Designing a minibinder against a chitin-binding type-2 domain

The target is a chitin-binding type-2 domain-containing protein from Thermomonosporaceae, possibly just one domain of it. The site addressed by the 72-residue helical binder consists mostly of loops.

Target sequence: MHTTLSKLTATAAAAVALTSLYPAAAHAGQAVRSFVYKGQTCEDHSYDRTASYHCWAGPPDAQMYQTQARCSDGSYKHGNYEWYTSKYFSLVSCPPGTSVTWSRPEPQYD

Starting binder: MTRKEAYRRYDSMTKEELLKALAGSTSPVAIKYRKILEALPATIKGESAREIAFRRGEVTGEEINEVVRLLQ

Predicted structure:
């Protein structure tokens, strides 16, 4: 199981009493980690060969986003477009036998 | 119609509405997508349809954008 730098963008935004440190994240059984990128608030839900993001807030001049990834074979892949208000994630998989080397959710500016 | 408006319309459309809207297109992507839609449950709507097709690897994100663009 590879841990990528893209997972580092998930900040421990676990709740309320967590500001000083967040042992409360263990209370939920699974910490919710969010991060900010280009005015978006997102969670990294990547797994295996799949780059996956759920963004629920975005910059004022974008209402959709798209996950983009680079694979270990040097290719770039573009995932589905998704609304910041949608329950669905934007995700893209790299081909079998390859891995995600870099990924990000990109705002689709108006 | 902007891309945003086209996606909002597409995502709210029923399977029947989508098939009707794409029926006149000779675009290879539209022909492919109609076949995919035909295999989905009758109650499905656009947002779910594109997510299922994408997750199954049946279309790329660019192909979905082209289908949605045909509604502009």
């Amino acid at each position: 199981m590879h841990t990528t730098l893209s997972k580092l963008t998930a900040t421990a935004a676990a709740a309320v009493a967590l500001t000083s440190l967040y042992p409360a994240a263990a209370h939920a059984g699974q910490a919710v980690r969010s991060f900010v990128y280009k005015g978006q608030t997102c969670e990294d839900h990547s797994y295996d060969r799949t780059a996956s993001y759920h963004c629920w807030a975005g910059p004022p001049d974008a209402q959709m986003y798209q996950t983009q990834a680079r694979c270990s074979d040097g290719s770039y892949k573009h995932g589905n477009y998704e609304w910041y208000t949608s329950k669905y994630f934007s995700l893209v998989s790299c081909p079998p036998g390859t891995s995600v080397t870099w990924s990000r959710p990109e705002p689709q500016y108006d | 119609m902007t891309r945003k408006e086209a996606y909002r319309r597409y995502d709210s459309m029923t399977k029947e509405e989508l098939l009707k809207a794409l029926a006149g297109s000779t675009s290879p992507v539209a022909i492919k997508y109609r076949k995919i839609l035909e295999a989905l449950p009758a109650t499905i709507k656009g947002e779910s349809a594109r997510e299922i097709a994408f997750r199954r690897g049946e279309v790329t994100g660019e192909e979905i954008n082209e289908v949605v663009r045909l509604l502009q």

Every structure and outcome here reflects a computer prediction of the interface, with nothing measured in a laboratory.

At the start, binder helix 1 faces target Gln63, Met64, Tyr81, Trp83 and Asp110. Helix 4 faces target Asn80, Glu82, Tyr88 and Leu91, while helix 5 reaches His78 and Tyr81. Each round makes one or more replacements in the binder and compares the result with the working design, the best so far.

Problem: Binder Lys15, in helix 2, has no lasting contact with the target. What does p.Lys15Arg do?

Solution: It is predicted to be advantageous and enters the working design. Arg15 keeps the positive charge and also makes no stable contact, so the interface does not explain the gain.

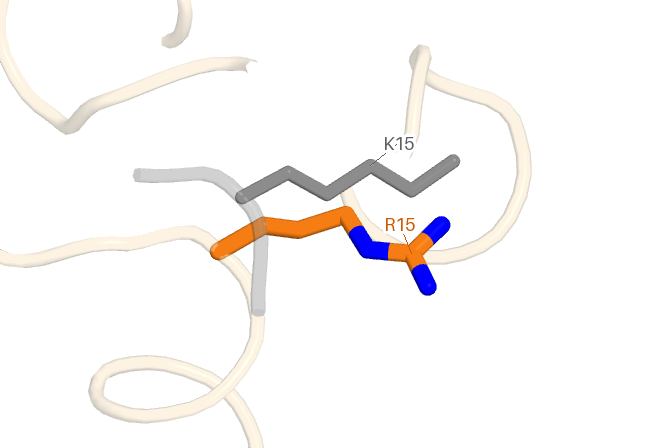
Binder p.Lys15Arg, with the old side chain gray and the new one orange; target residues, blue in these close-ups, are too distant to appear. These views use one predicted model apiece and draw its polar contacts as dashes; the text goes by what most predictions agree on, which may be fewer bonds.

Problem: Binder Val29, in helix 3, also lacks a steady partner on the target. How does p.Val29Ala fare?

Solution: The replacement is predicted to be damaging, so valine stays. Ala29 forms no stable contact, although binder Lys4 now touches target Met64. The smaller side chain may support the binder's own fold less well.

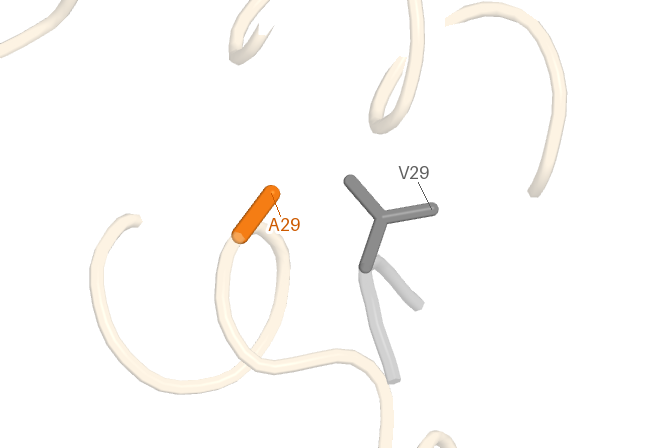
Binder p.Val29Ala, with no target residue near enough to draw.

Problem: Binder Ile36, in helix 3, has no regular target contact. In helix 4, Glu51 rests against target Tyr88 near the similarly charged Glu82, and Phe54 lies against target Gly79, Asn80 and Leu91. What follows from p.Ile36His, p.Glu51Ser and p.Phe54Asn together?

Solution: The combination is predicted to be advantageous, and all three are carried forward. His36 remains without a partner, Ser51 still touches Tyr88, and Asn54 touches Asn80 and Leu91, hydrogen bonding to the former. Binder Asn65 gains a hydrogen bond to the target's Gly79 backbone. Less repulsion near Glu82 and the added polar contacts could both help, but no single replacement can be credited.

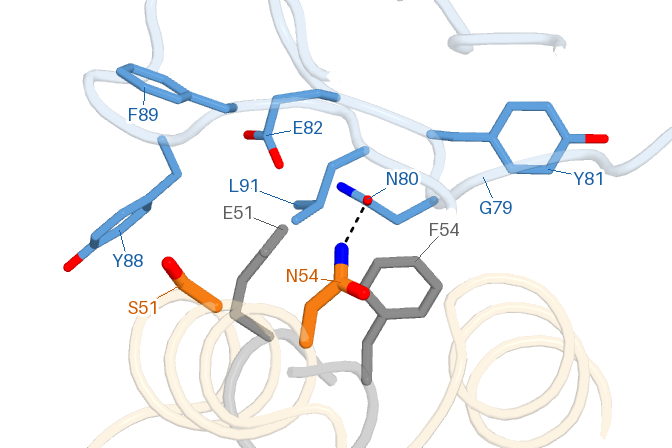
Binder p.Phe54Asn and p.Glu51Ser beside target Gly79, Asn80, Tyr81, Glu82, Tyr88, Phe89 and Leu91.

Problem: In the working design, binder Arg3 of helix 1 lies against target Tyr81 and hydrogen bonds to it, while Glu62 of helix 5 touches target His78. What happens with p.Arg3Ala and p.Glu62Asn?

Solution: The pair is predicted to be severely damaging and is dropped. The binder can no longer be placed reliably. Alanine cannot supply arginine's reach or hydrogen bond, a plausible cause, though the change at position 62 may contribute.

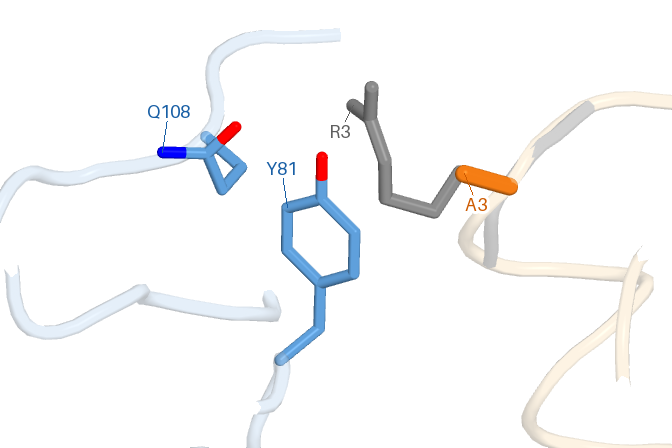
Binder p.Arg3Ala, overlaid on the earlier design's pose, near target Tyr81 and Gln108.

Problem: Binder Arg50, in helix 4, forms a salt bridge with target Glu82 and a hydrogen bond to the backbone of target Tyr81. What is the effect of p.Arg50Lys?

Solution: Although it keeps the charge, this replacement is predicted to be highly damaging, leaving the binding position uncertain. Arg50 stays. Its broad, flat guanidinium group can probably serve a carboxylate and a backbone carbonyl at once, which lysine's compact amino group does less easily.

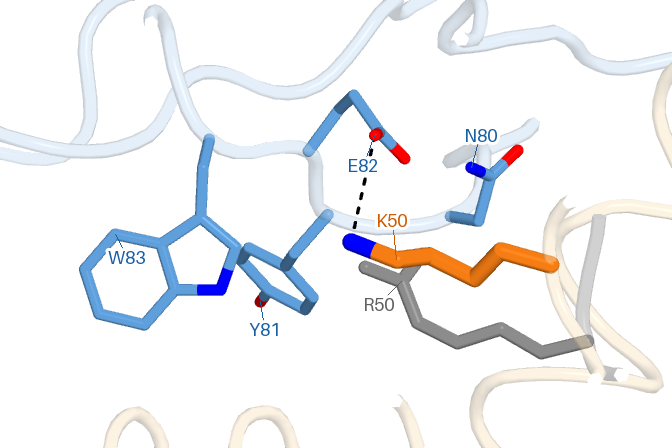
Binder p.Arg50Lys with target Asn80, Tyr81, Glu82 and Trp83.

Problem: Neither binder Tyr10, in helix 1, nor Val29 touches the target consistently. What comes of combining p.Tyr10Phe with p.Val29Ala?

Solution: Together they are predicted to be very damaging, and neither is kept. The new residues make no steady target contact either. Since p.Val29Ala was unfavorable alone, the loss cannot simply be assigned to the missing tyrosine hydroxyl.

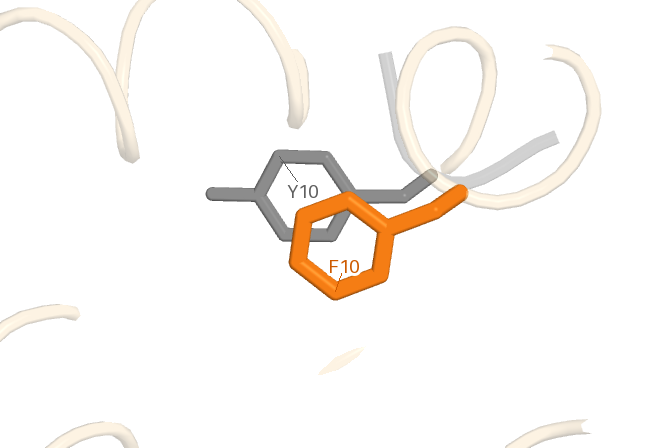
Binder p.Tyr10Phe, with no target residue within drawing range.

Problem: Binder Asp11, in helix 1, hydrogen bonds to target Trp83. How does the design respond to p.Asp11Ala?

Solution: This is predicted to be strongly damaging, with no dependable binding arrangement, so aspartate remains. A carboxylate can accept a hydrogen bond from tryptophan's ring NH, whereas a methyl group cannot. That bond likely helps position helix 1.

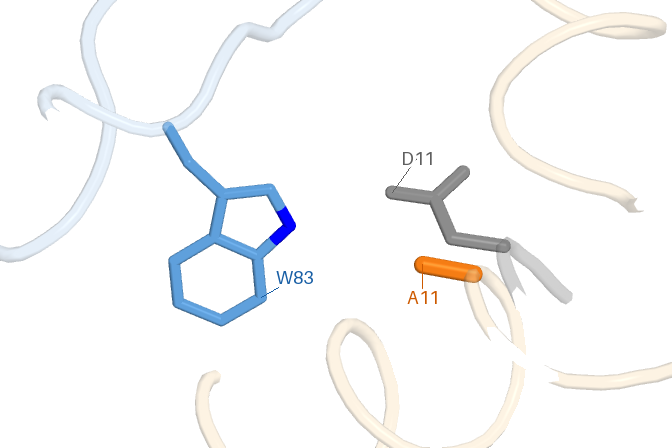
Binder p.Asp11Ala next to target Trp83.

Problem: Binder Arg8, in helix 1, leans on target Trp83. Binder Glu47, in helix 4, hydrogen bonds to target Ser86, touches Tyr88 and sits near the negative Glu82. What do p.Arg8Val and p.Glu47Leu bring?

Solution: They are predicted to be severely damaging and are discarded; the model settles on no trustworthy complex. Valine may be too short to cover Trp83, and leucine cannot hydrogen bond to Ser86. This round cannot separate the two effects.

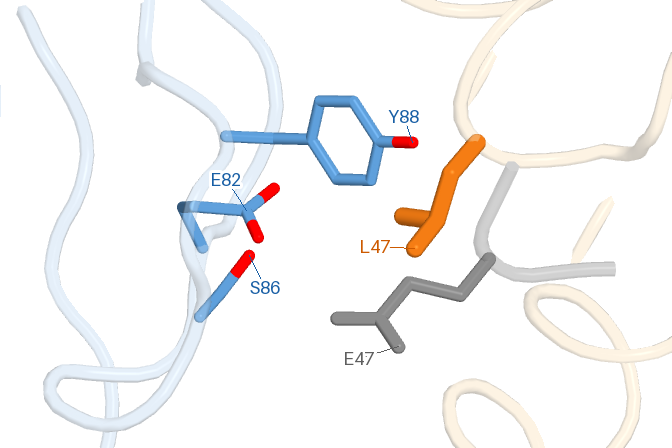
Binder p.Glu47Leu with target Glu82, Ser86 and Tyr88.

Problem: Binder Glu16, in helix 2, and Val29 and Lys35, in helix 3, all lack stable target contacts. What about p.Glu16Asp, p.Val29Ala and p.Lys35Arg?

Solution: The set is predicted to be damaging, and the working design stands. No new side chain engages the target steadily, so contacts offer no explanation. Every variant carrying Ala29 has lost ground, which makes it a suspect.

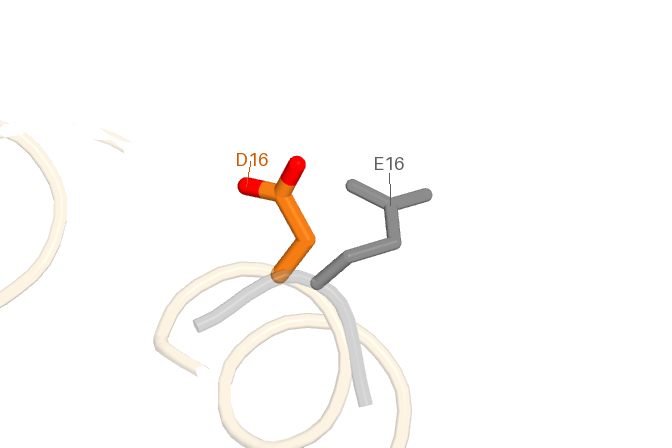
Binder p.Glu16Asp, too far from the target for its residues to be drawn.

Problem: In helix 4, binder Ser48 hydrogen bonds to target Tyr88, while Ala53 has no persistent target contact. How do p.Ser48Lys and p.Ala53Leu perform?

Solution: This pair is predicted to be advantageous and joins the working design. Lys48 lies against Tyr88 without the hydrogen bond, Leu53 finds no target partner, and binder Asn65 loses its bond to target Gly79. Lysine's carbon chain may suit the aromatic ring, or leucine may steady the binder; neither was tested alone.

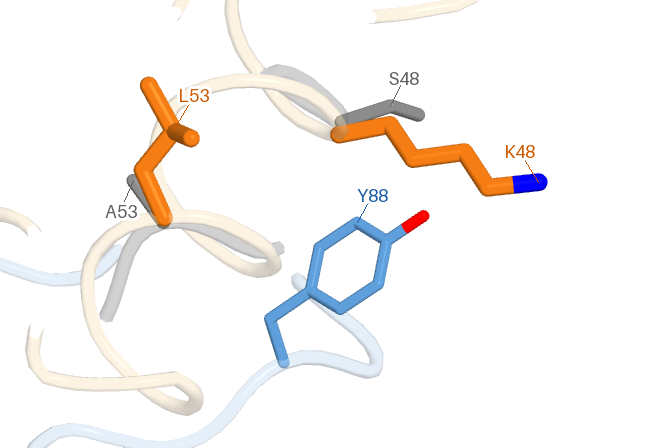
Binder p.Ser48Lys and p.Ala53Leu, shown with target Tyr88.

Problem: Binder Tyr7, in helix 1, nestles among target Met64, Tyr81 and Trp83. What does p.Tyr7Phe change?

Solution: It is predicted to be tolerated, performing about equally, and Tyr7 is retained. Phe7 touches the same residues, suggesting that this hydrophobic patch uses the ring and has little need of the hydroxyl.

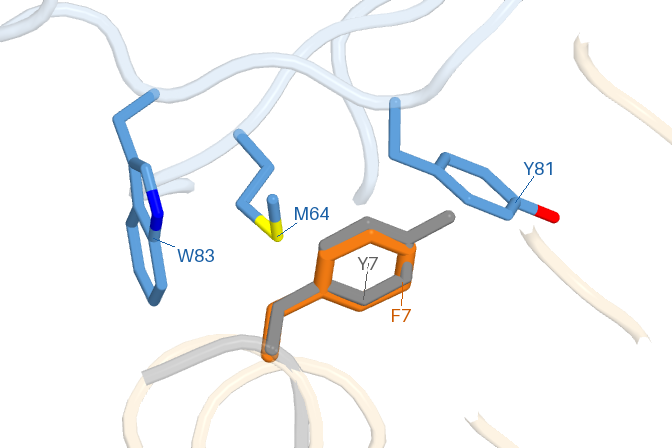
Binder p.Tyr7Phe among target Met64, Tyr81 and Trp83.

Problem: Binder Glu47 still bonds to target Ser86 and touches Tyr88, close to the like charge of Glu82. What results from p.Glu47Lys?

Solution: The charge reversal is predicted to be tolerated, with no real gain, so Glu47 stays. Lys47 touches Ser86 but loses the hydrogen bond and the Tyr88 contact, and forms no salt bridge with Glu82. Relief of repulsion may roughly offset those losses.

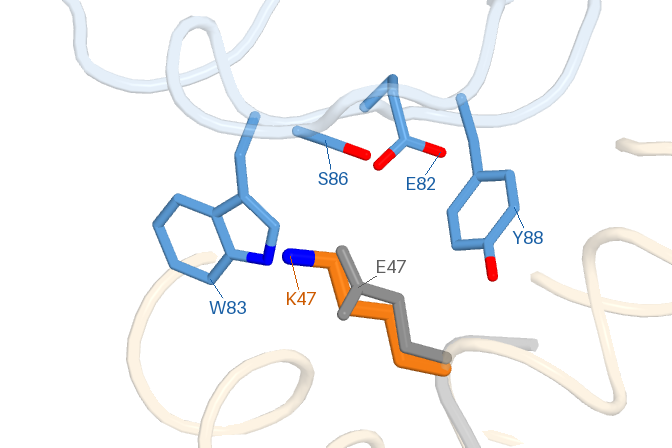
Binder p.Glu47Lys near target Glu82, Trp83, Ser86 and Tyr88.

Problem: Binder Tyr7 meets target Met64, Tyr81 and Trp83, and binder Asn65, in helix 5, also touches Tyr81. Where do p.Tyr7His and p.Asn65His lead?

Solution: The double replacement is predicted to be highly damaging and is set aside, with the binder's placement now unclear. Histidine is smaller and more polar than tyrosine or phenylalanine and may fill the patch poorly. His65 could also disturb the fit at Tyr81.

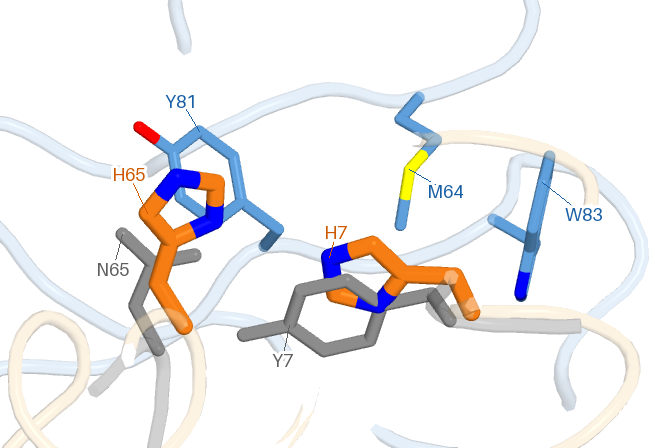
Binder p.Tyr7His and p.Asn65His with target Met64, Tyr81 and Trp83.

Problem: With binder Tyr7 in that same patch and Ser51 against target Tyr88, what do p.Tyr7Pro and p.Ser51Val do?

Solution: They are predicted to be very damaging, yielding no credible docked position, and neither is adopted. Proline removes the aromatic ring and tends to disrupt helices, making it a likely cause, though branched Val51 might also crowd Tyr88.

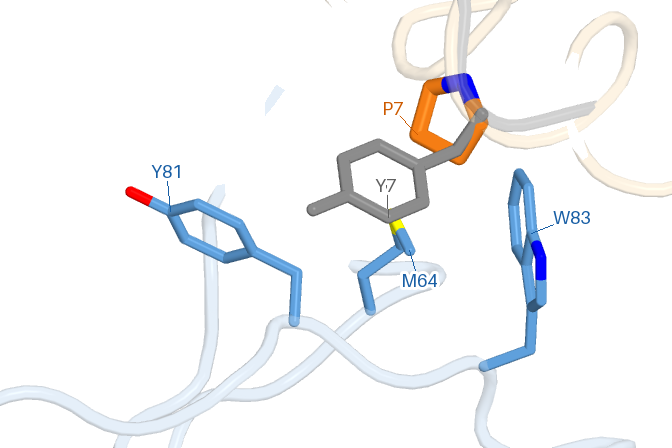
Binder p.Tyr7Pro, superimposed on the earlier design's pose, with target Met64, Tyr81 and Trp83.

Problem: Binder Lys48 rests along target Tyr88. How does p.Lys48Arg compare?

Solution: Arginine here is predicted to be damaging, so lysine remains. Arg48 still touches Tyr88 and carries the same charge, leaving the decline unexplained by the contacts.

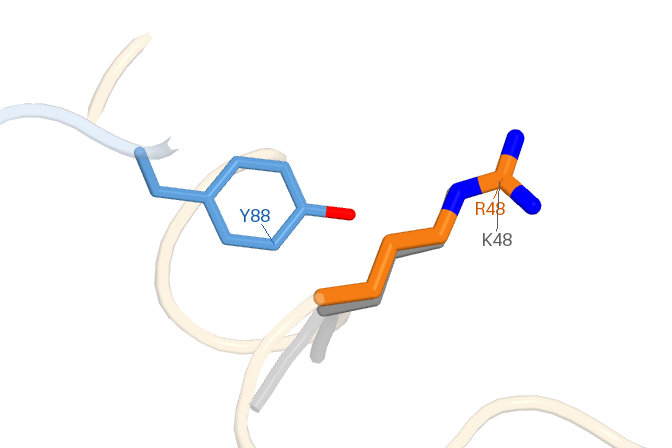
Binder p.Lys48Arg beside target Tyr88.

Problem: Binder Lys4, in helix 1, touches target Gln63 and Trp83, hydrogen bonds to Gln63 and forms a salt bridge with Asp110. What is the result of p.Lys4Ala?

Solution: It is predicted to be advantageous and becomes part of the working design. Ala4 gives up the polar bonds but still touches Gln63 and Trp83. Binder Arg8 now hydrogen bonds to Gln63 and Arg3 reaches target Met64, while Asn54 touches target Asn80 without its hydrogen bond. A small side chain may let the neighboring arginines settle more favorably.

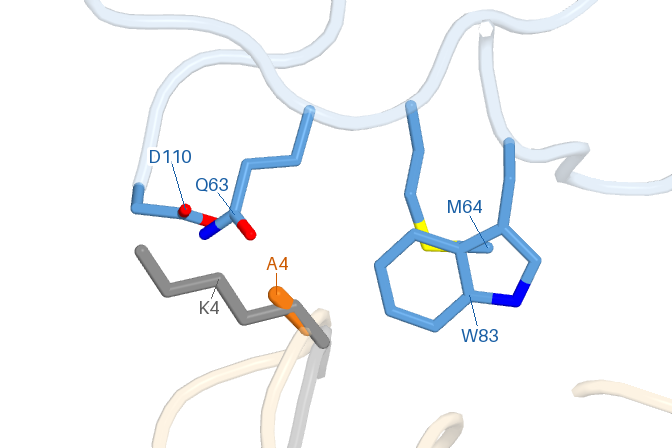
Binder p.Lys4Ala with target Gln63, Met64, Trp83 and Asp110.

Problem: Binder Arg50 continues to link target Glu82 and the Tyr81 backbone. What happens with p.Arg50Gln?

Solution: Glutamine is predicted to be severely damaging and is rejected, since no convincing binding geometry emerges. It can donate hydrogen bonds but is shorter and uncharged. Taken with the lysine result, this suggests the position needs both arginine's charge and its shape.

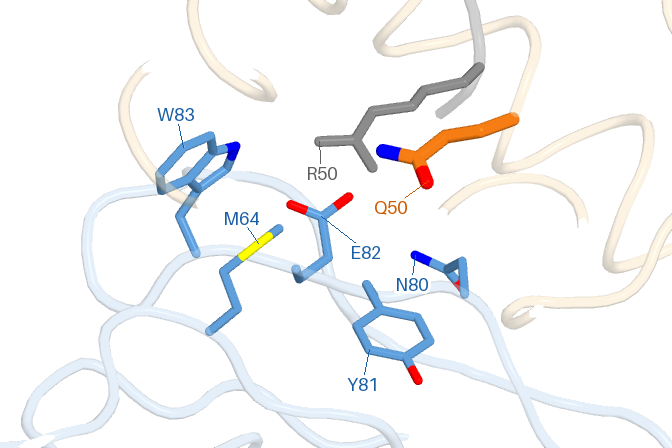
Binder p.Arg50Gln near target Met64, Asn80, Tyr81, Glu82 and Trp83.

Problem: Binder Ala4 sits against target Gln63 and Trp83. What does p.Ala4Arg do?

Solution: The replacement is predicted to be damaging, and alanine is kept. Arg4 preserves those contacts and restores the salt bridge to target Asp110, but binder Arg3 loses touch with target Met64. As with lysine, the room a long side chain takes may cost more than the salt bridge returns.

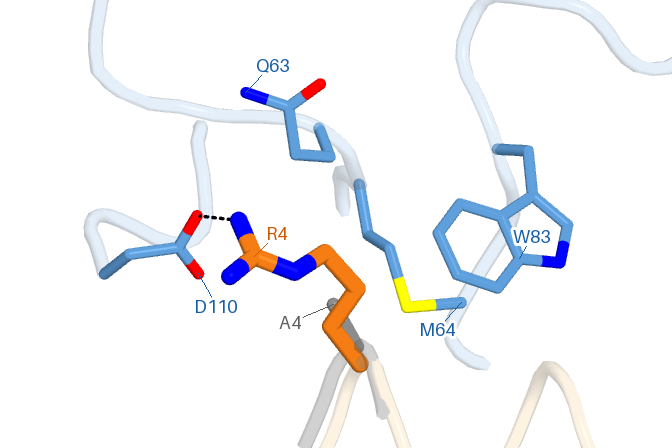
Binder p.Ala4Arg with target Gln63, Met64, Trp83 and Asp110.

The best design overall carries p.Lys4Ala, p.Lys15Arg, p.Ile36His, p.Ser48Lys, p.Glu51Ser, p.Ala53Leu and p.Phe54Asn. It is predicted to be far better than the start, with a confidently modelled interface.

Final binder: MTRAEAYRRYDSMTREELLKALAGSTSPVAIKYRKHLEALPATIKGEKARSILNRRGEVTGEEINEVVRLLQ

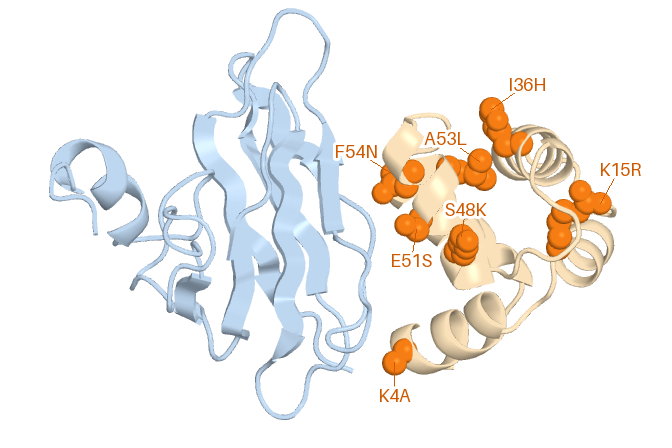
The whole final complex, with the target pale blue, the binder pale orange and side chains that differ from the start as orange spheres.

The predictions favor a binder that grips the target's Tyr81–Glu82–Trp83 loop with helices 1 and 4. The clearest preferences are binder Arg50, pairing with Glu82 and the Tyr81 backbone, and Asp11, accepting a hydrogen bond from Trp83. Binder position 7 suits tyrosine or phenylalanine against target Met64, Tyr81 and Trp83, and position 4 does best with alanine. Binder Arg3, at target Tyr81 and Met64, and Arg8, at Trp83 and Gln63, look worth keeping, though each was replaced only alongside another residue.

Elsewhere, the favored design sets binder Lys48 and Ser51 against target Tyr88, Asn54 against Asn80, and Asn65 against Tyr81, while position 47 accepts glutamate or lysine. The predictions argue against lysine or glutamine at binder position 50, alanine at 11 or 29, arginine at 48, and a long positive side chain at 4, even when it makes a salt bridge with target Asp110.